User: The target is an AlpA family phage regulatory protein, possibly just one domain of it, and the binder is an 82-residue minibinder.

Target sequence: MTHPTQDTPVIPFTDNTPHDTEPTSANSPAMQLPTTGMGRAKDILPFLPFSKTTLFEWSKDGRFPAGRKLSPTMTAWSYADVHEWLNSHTSTTSEI

Starting binder: STADKIYREILKELEEAEAKAEANGISAEGAPPTEEEVKEAKEKLKELGLSDYQIDIIVGFLEDAPGIAAPILQKIIDKYKS

Modelled complex:
Amino acid sequence: MTHPTQDTPVIPFTDNTPHDTEPTSANSPAMQLPTTGMGRAKDILPFLPFSKTTLFEWSKDGRFPAGRKLSPTMTAWSYADVHEWLNSHTSTTSEI
Amino acid sequence: STADKIYREILKELEEAEAKAEANGISAEGAPPTEEEVKEAKEKLKELGLSDYQIDIIVGFLEDAPGIAAPILQKIIDKYKS
């Protein structure tokens, strides 16, 4: 009998490899831009081809939908407006 | 112009700090600024010569990521206040 052991020397599943096969985070790349409701800059920027500075500048000058005041100290964007902008400008040049 | 330089320096530092926080997994969330904190920031930036347009952009950063933006604004204001 030359079966030496069954002490499990192999670890076919790396038990310390979190998130490699199941990215369940809300921020995963499979996340979709919502179609209704509102989002702050942090919520929409991952879907936009430009920086936070550009978001604020273009919202101010009309090249991007204007933000809406939810409170005196909070501004958010309509997801529908963001979708409409993206549909009109998909693959637009980054220079403006 | 001098105000334009200050404006661009503030934006650069804000963007760098947010990138650093993201790389370190640090949340930029914090208690939102009070109306008085926003008003004070606007007044101090106006004293440095920034336009209402430039101030509104910076306030957007303060509203979005106050835990990161507030200390940076204070640092830059103090730098140029003298």

What is the site like?

Reply: It centres on a helical face of the target carrying K52, T53, F56, E57 and K60. Nearby are strand residues K69, T75 and W77, and loop residues R40, S51, P72 and T73. The binder meets it mainly with helices 1 and 3. All structures and outcomes here come from computation, not measurement.

User: The first round changes the binder's E to Y at position 15 and E to W at position 63. What happens?

Reply: E15, in helix 1, hydrogen-bonds to target T53. E63, in helix 3, forms a salt bridge with target K69, rests against T73 and hydrogen-bonds to T75. The modelled interface deteriorates sharply, and the binder cannot be placed reliably. Bulky rings probably suit these polar contacts poorly, though either replacement could be responsible.

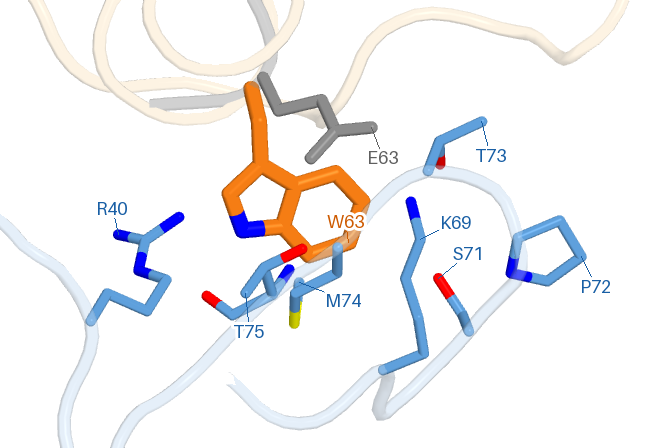
E to W at position 63, overlaid on the earlier pose near target K69, T73 and T75, with the old side chain gray, the new one orange and target residues blue. The close-ups each come from a single predicted structure, whose polar contacts are dashed; the text goes by what most predictions agree on, which may be fewer bonds.

User: What about Y to K at position 53 with E to S at position 63?

Reply: Y53, in helix 3, lies against target E57 and K60, while E63 pairs with K69. Predicted affinity decreases. The lysine touches target K60 and pairs with D61, and the serine hydrogen-bonds to the T73 backbone. These apparently do not make up for the lost salt bridges to K69 and from binder R8 to target E57.

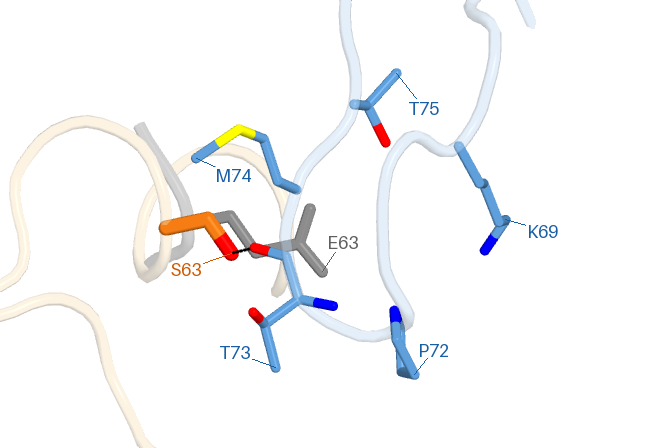
E to S at position 63, near target K69, T73 and T75.

User: And Y to V at position 53 with F to I at position 61?

Reply: Y53 covers target E57 and K60, and F61, also in helix 3, contacts K52, T53 and F56. Predicted affinity hardly changes. Valine only grazes K60, but isoleucine retains T53 and F56, and binder Y7, E15 and D64 gain contacts that may compensate. The start remains the running best.

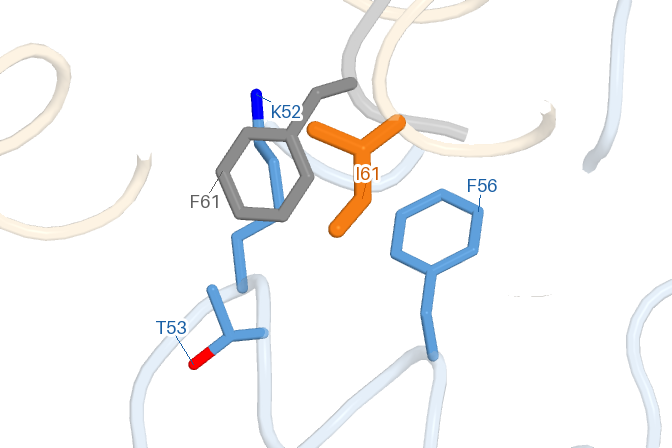
F to I at position 61, beside target K52, T53 and F56.

User: How does F to N at position 61 fare alone?

Reply: It removes the same ring from target K52, T53 and F56, and the modelled interface deteriorates. Asparagine only brushes K52 and F56, while binder R8 and E15 lose their links to target E57 and T53. This patch seems to need a larger, more hydrophobic side chain.

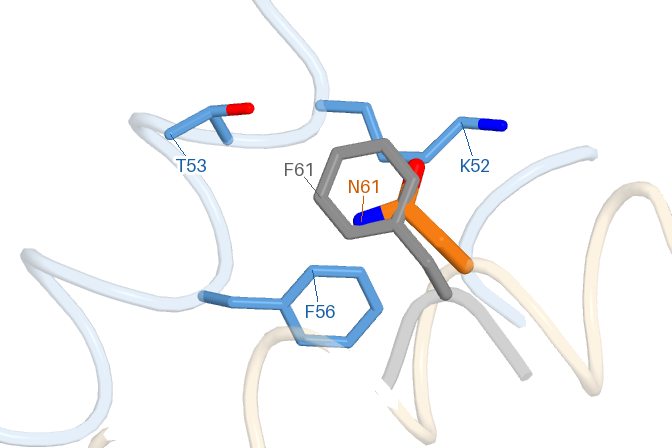
F to N at position 61, beside target K52, T53 and F56.

User: What does I to W at position 57 do?

Reply: I57, in helix 3, nestles against target F56, E57 and K60. Predicted affinity decreases steeply, and no dependable binding arrangement emerges. Tryptophan is probably too large for the space between the helices.

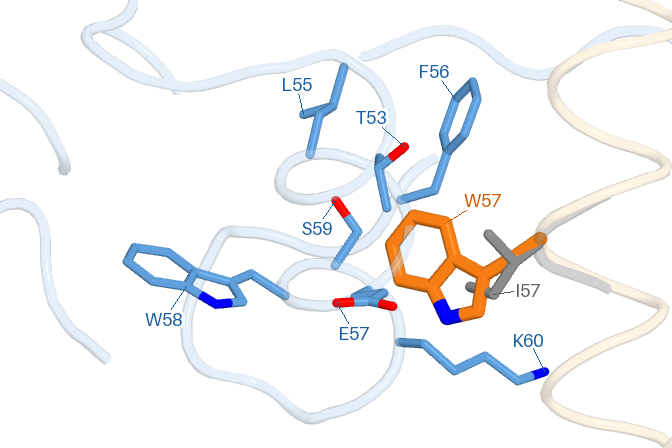
I to W at position 57, overlaid on the earlier pose near target F56, E57 and K60.

User: Next are E to F at position 29 and E to D at position 63.

Reply: E29, in a loop, forms salt bridges with target R40 and K42, as E63 does with K69. The modelled interface deteriorates. Phenylalanine finds no lasting partner, and aspartate keeps only T73, perhaps being too short to reach K69. Both positions lose their charge pairing, so the cost cannot be assigned to one.

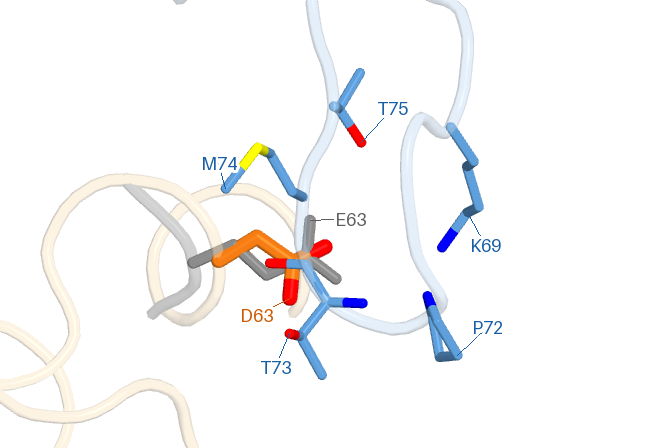
E to D at position 63, near target K69, T73 and T75.

User: What about I to Y at position 57 with A to V at position 65?

Reply: I57 sits against target F56, E57 and K60, and A65, in a loop, just grazes K52. The modelled interface deteriorates badly, leaving the binder's position uncertain. Crowding by the ring at 57 would fit the tryptophan result, although valine may contribute.

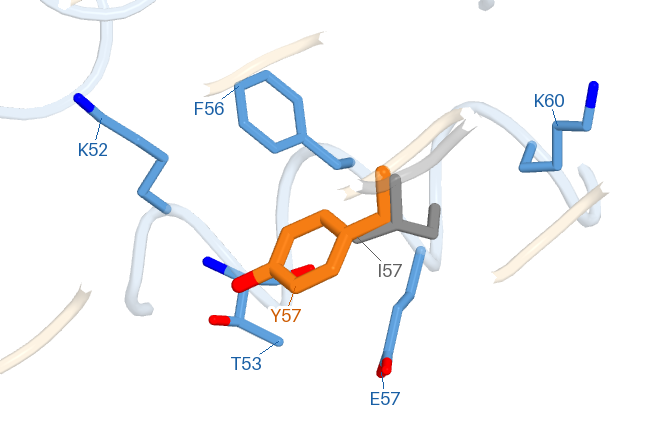
I to Y at position 57, overlaid on the earlier pose near target F56, E57 and K60.

User: And G to M at position 60 with F to W at position 61?

Reply: G60, in helix 3, has scant contact with target F56, while F61 meets K52, T53 and F56. Predicted affinity increases, making this the running best. Methionine reaches target F56 and W77, and tryptophan lies against K52 and F56 while hydrogen-bonding to T53. Binder D64 also settles against K52 and F56. Fuller burial of the target's aromatic patch is a likely reason, though the two contributions are not separated.

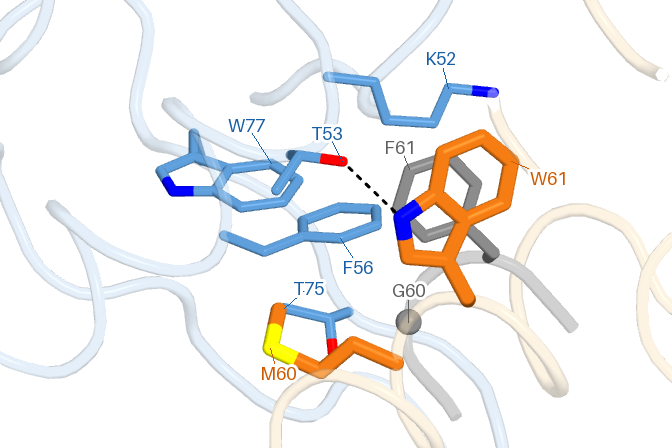
G to M at position 60 and F to W at position 61, near target K52, T53, F56 and W77.

User: From there, what do I to L at position 57 and M to L at position 60 do?

Reply: I57 touches target F56, E57 and K60, and M60 touches F56 and W77. Predicted affinity stays about level, so the running best stands. Both leucines keep F56, but the first loses K60 and the second trades W77 for T75. Binder E63 gains hydrogen bonds to T75, while Y7 and L11 lose contacts. Similar-sized aliphatic side chains seem acceptable here.

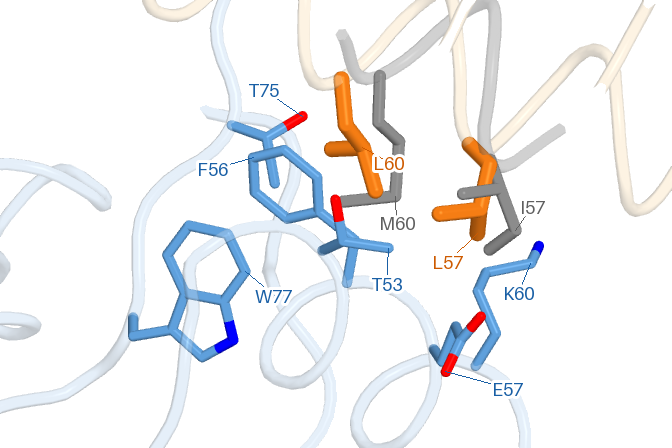
I to L at position 57 and M to L at position 60, near target F56, E57, K60, T75 and W77.

User: How about E to L at position 63 with D to Y at position 64?

Reply: These helix 3 acids pair with target K69 and K52, respectively. Predicted affinity decreases greatly. The binder docks differently, with leucine against target G37 and M38, and tyrosine against M38, R40, L70 and M74. Losing both salt bridges plausibly unsettles the original arrangement.

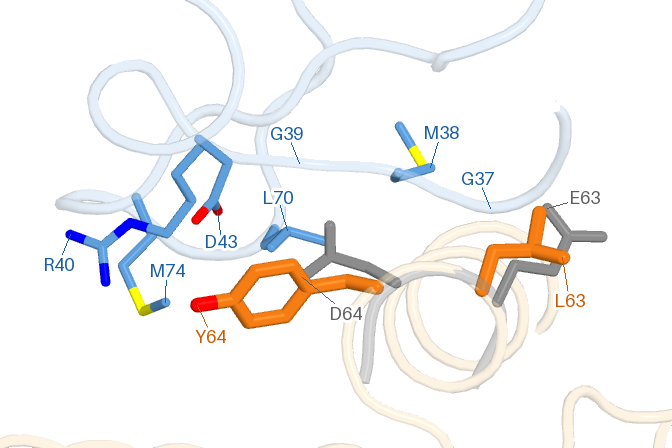
E to L at position 63 and D to Y at position 64, with the old binder overlaid on the new pose near target M38, R40, L70 and M74.

User: What comes of A to L at position 41 and A to S at position 65?

Reply: In the running best, neither A41, in helix 2, nor A65 holds a consistent target contact. The modelled interface improves, and both replacements carry forward. Serine hydrogen-bonds to target K52, a plausible benefit of its small hydroxyl side chain. Leucine makes no stable contact, but could help within the binder.

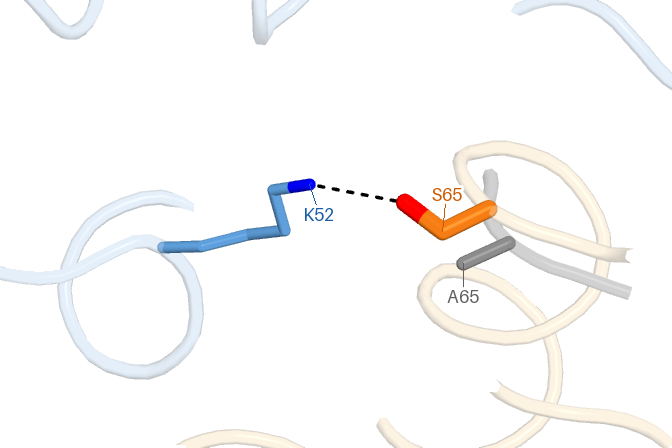
A to S at position 65, beside target K52.

User: And E to Q at position 18 with G to A at position 67?

Reply: E18, in helix 1, forms a salt bridge with target K52, and G67, in helix 4, has no regular target partner. Predicted affinity increases, so both join the running best. Glutamine hydrogen-bonds to K52, and binder D64 gains a backbone hydrogen bond with target R40. Alanine stays off the interface, but may steady its helix.

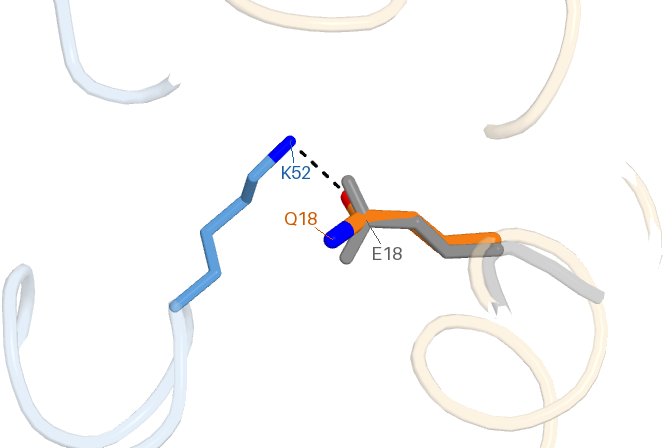
E to Q at position 18, beside target K52.

User: What about Y to E at position 53 with I to V at position 57?

Reply: Both old residues lie against target E57 and K60, and I57 also meets F56. The modelled interface deteriorates severely. Glutamate scarcely reaches K60, and valine keeps F56 and E57 but loses K60. Thinner packing may combine with repulsion from target E57 and D61.

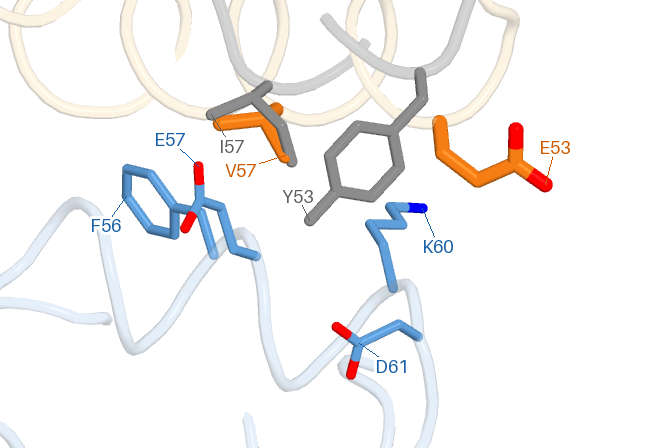
Y to E at position 53 and I to V at position 57, near target F56, E57, K60 and D61.

User: What if position 18 goes back, Q to E?

Reply: Q18 hydrogen-bonds to target K52. Predicted affinity is essentially unchanged, and the running best keeps glutamine. Glutamate restores the salt bridge, while binder E15 loses a hydrogen bond to target S51. Either residue seems to serve K52, which suggests that A67 accounts for the earlier gain.

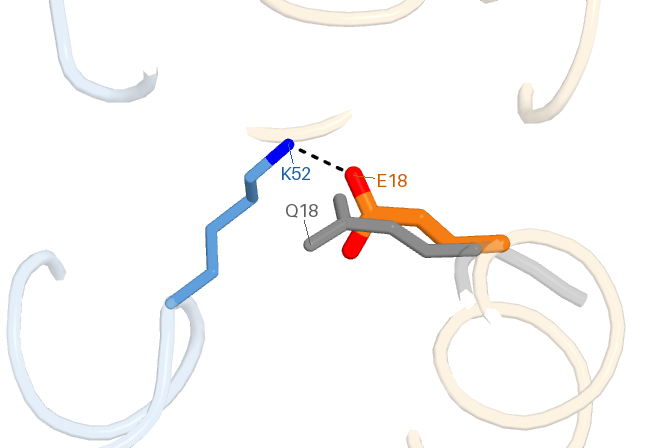
Q to E at position 18, beside target K52.

User: And L to R at position 62?

Reply: L62, in helix 3, makes no persistent target contact. The modelled interface improves, and the replacement enters the running best. Arginine makes no persistent contact either, so the contacts do not explain the gain.

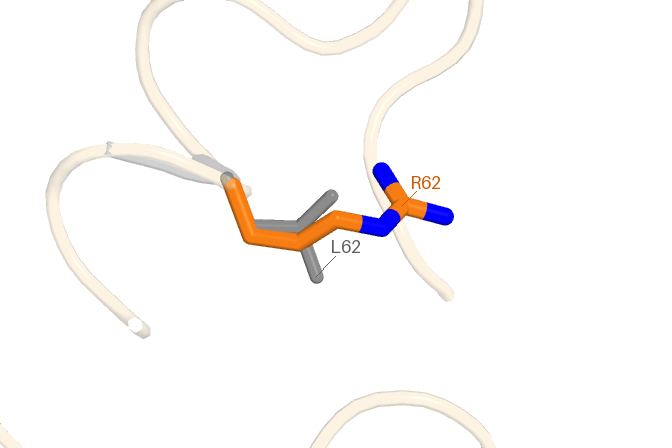
L to R at position 62, with no target residue close enough to draw.

User: How do E to P at position 29 and D to Y at position 64 fare?

Reply: E29 pairs with target R40. D64 now forms salt bridges with R40 and K52 and rests against F56. Predicted affinity decreases drastically, with no trustworthy placement of the binder. Removing two acids from this basic region is a likely cause, and proline could also distort the loop.

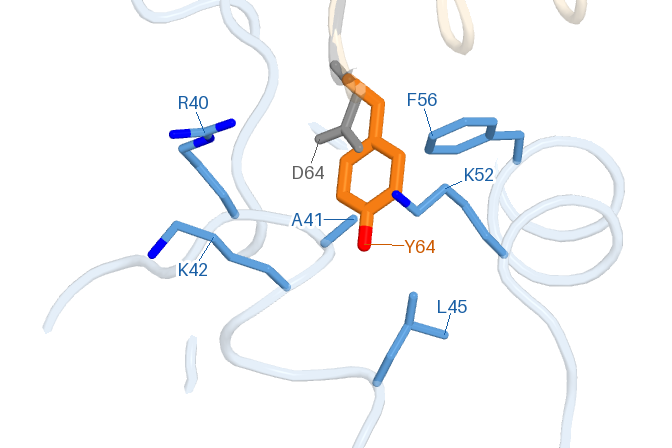
D to Y at position 64, overlaid on the earlier pose near target R40, K52 and F56.

User: What do Y to K at position 53 and E to S at position 63 do in this background?

Reply: Y53 still lies along target E57 and K60, and E63 engages K69 and T73. The modelled interface deteriorates heavily, more than with this pair before. Lysine pairs with target D61 but no longer covers K60, serine keeps only T73, and binder E15 loses hydrogen bonds to target S51 and the T53 backbone. Again, the new salt bridge seems a poor exchange.

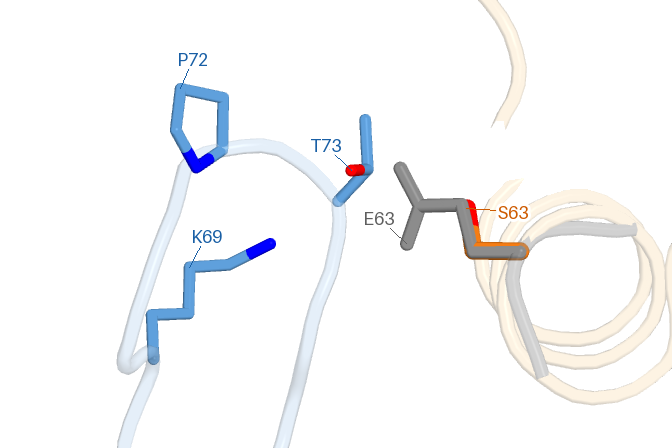
E to S at position 63, near target K69, P72 and T73.

User: Which design is best overall?

Reply: It is the one carrying Q18, L41, M60, W61, R62, S65 and A67. Its predicted affinity is far higher than the start's, and its interface is modelled with confidence.

Final binder: STADKIYREILKELEEAQAKAEANGISAEGAPPTEEEVKELKEKLKELGLSDYQIDIIVMWREDSPAIAAPILQKIIDKYKS

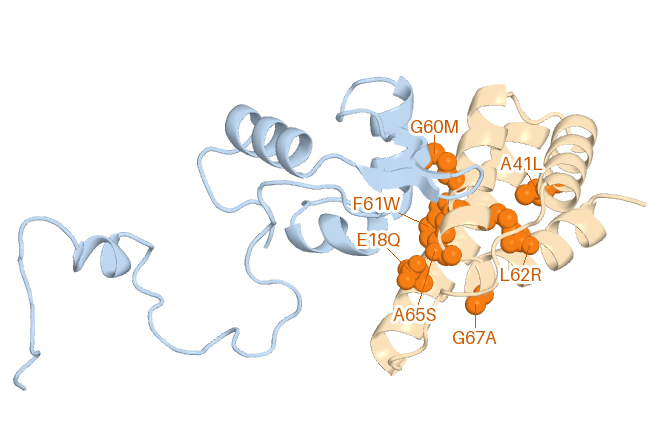
The final complex, with the target pale blue, the binder pale orange and side chains that differ from the start as orange spheres.

User: So what does this target want from a binder?

Reply: The predictions favor a hydrophobic centre around target F56: a medium aliphatic residue at binder position 57, methionine or leucine at 60, and a large hydrophobe at 61, where tryptophan also hydrogen-bonds to target T53.

Around that centre, they favor acids facing the target's basic residues: binder E29 and D64 for R40, D64 for K52, D56 for K60, and E63 for K69. Target K52 also accepts glutamine or glutamate at 18 and serine at 65. Binder E15 supplies hydrogen bonds to target S51 and T53, and Y53 covers target E57 and K60, although valine there is tolerated alongside I61.

They disfavor aromatic rings at 57 and asparagine at 61. Charged residues at 53 and replacements of the acids at 15, 29, 63 and 64 also look best avoided, though all of that evidence comes from paired changes.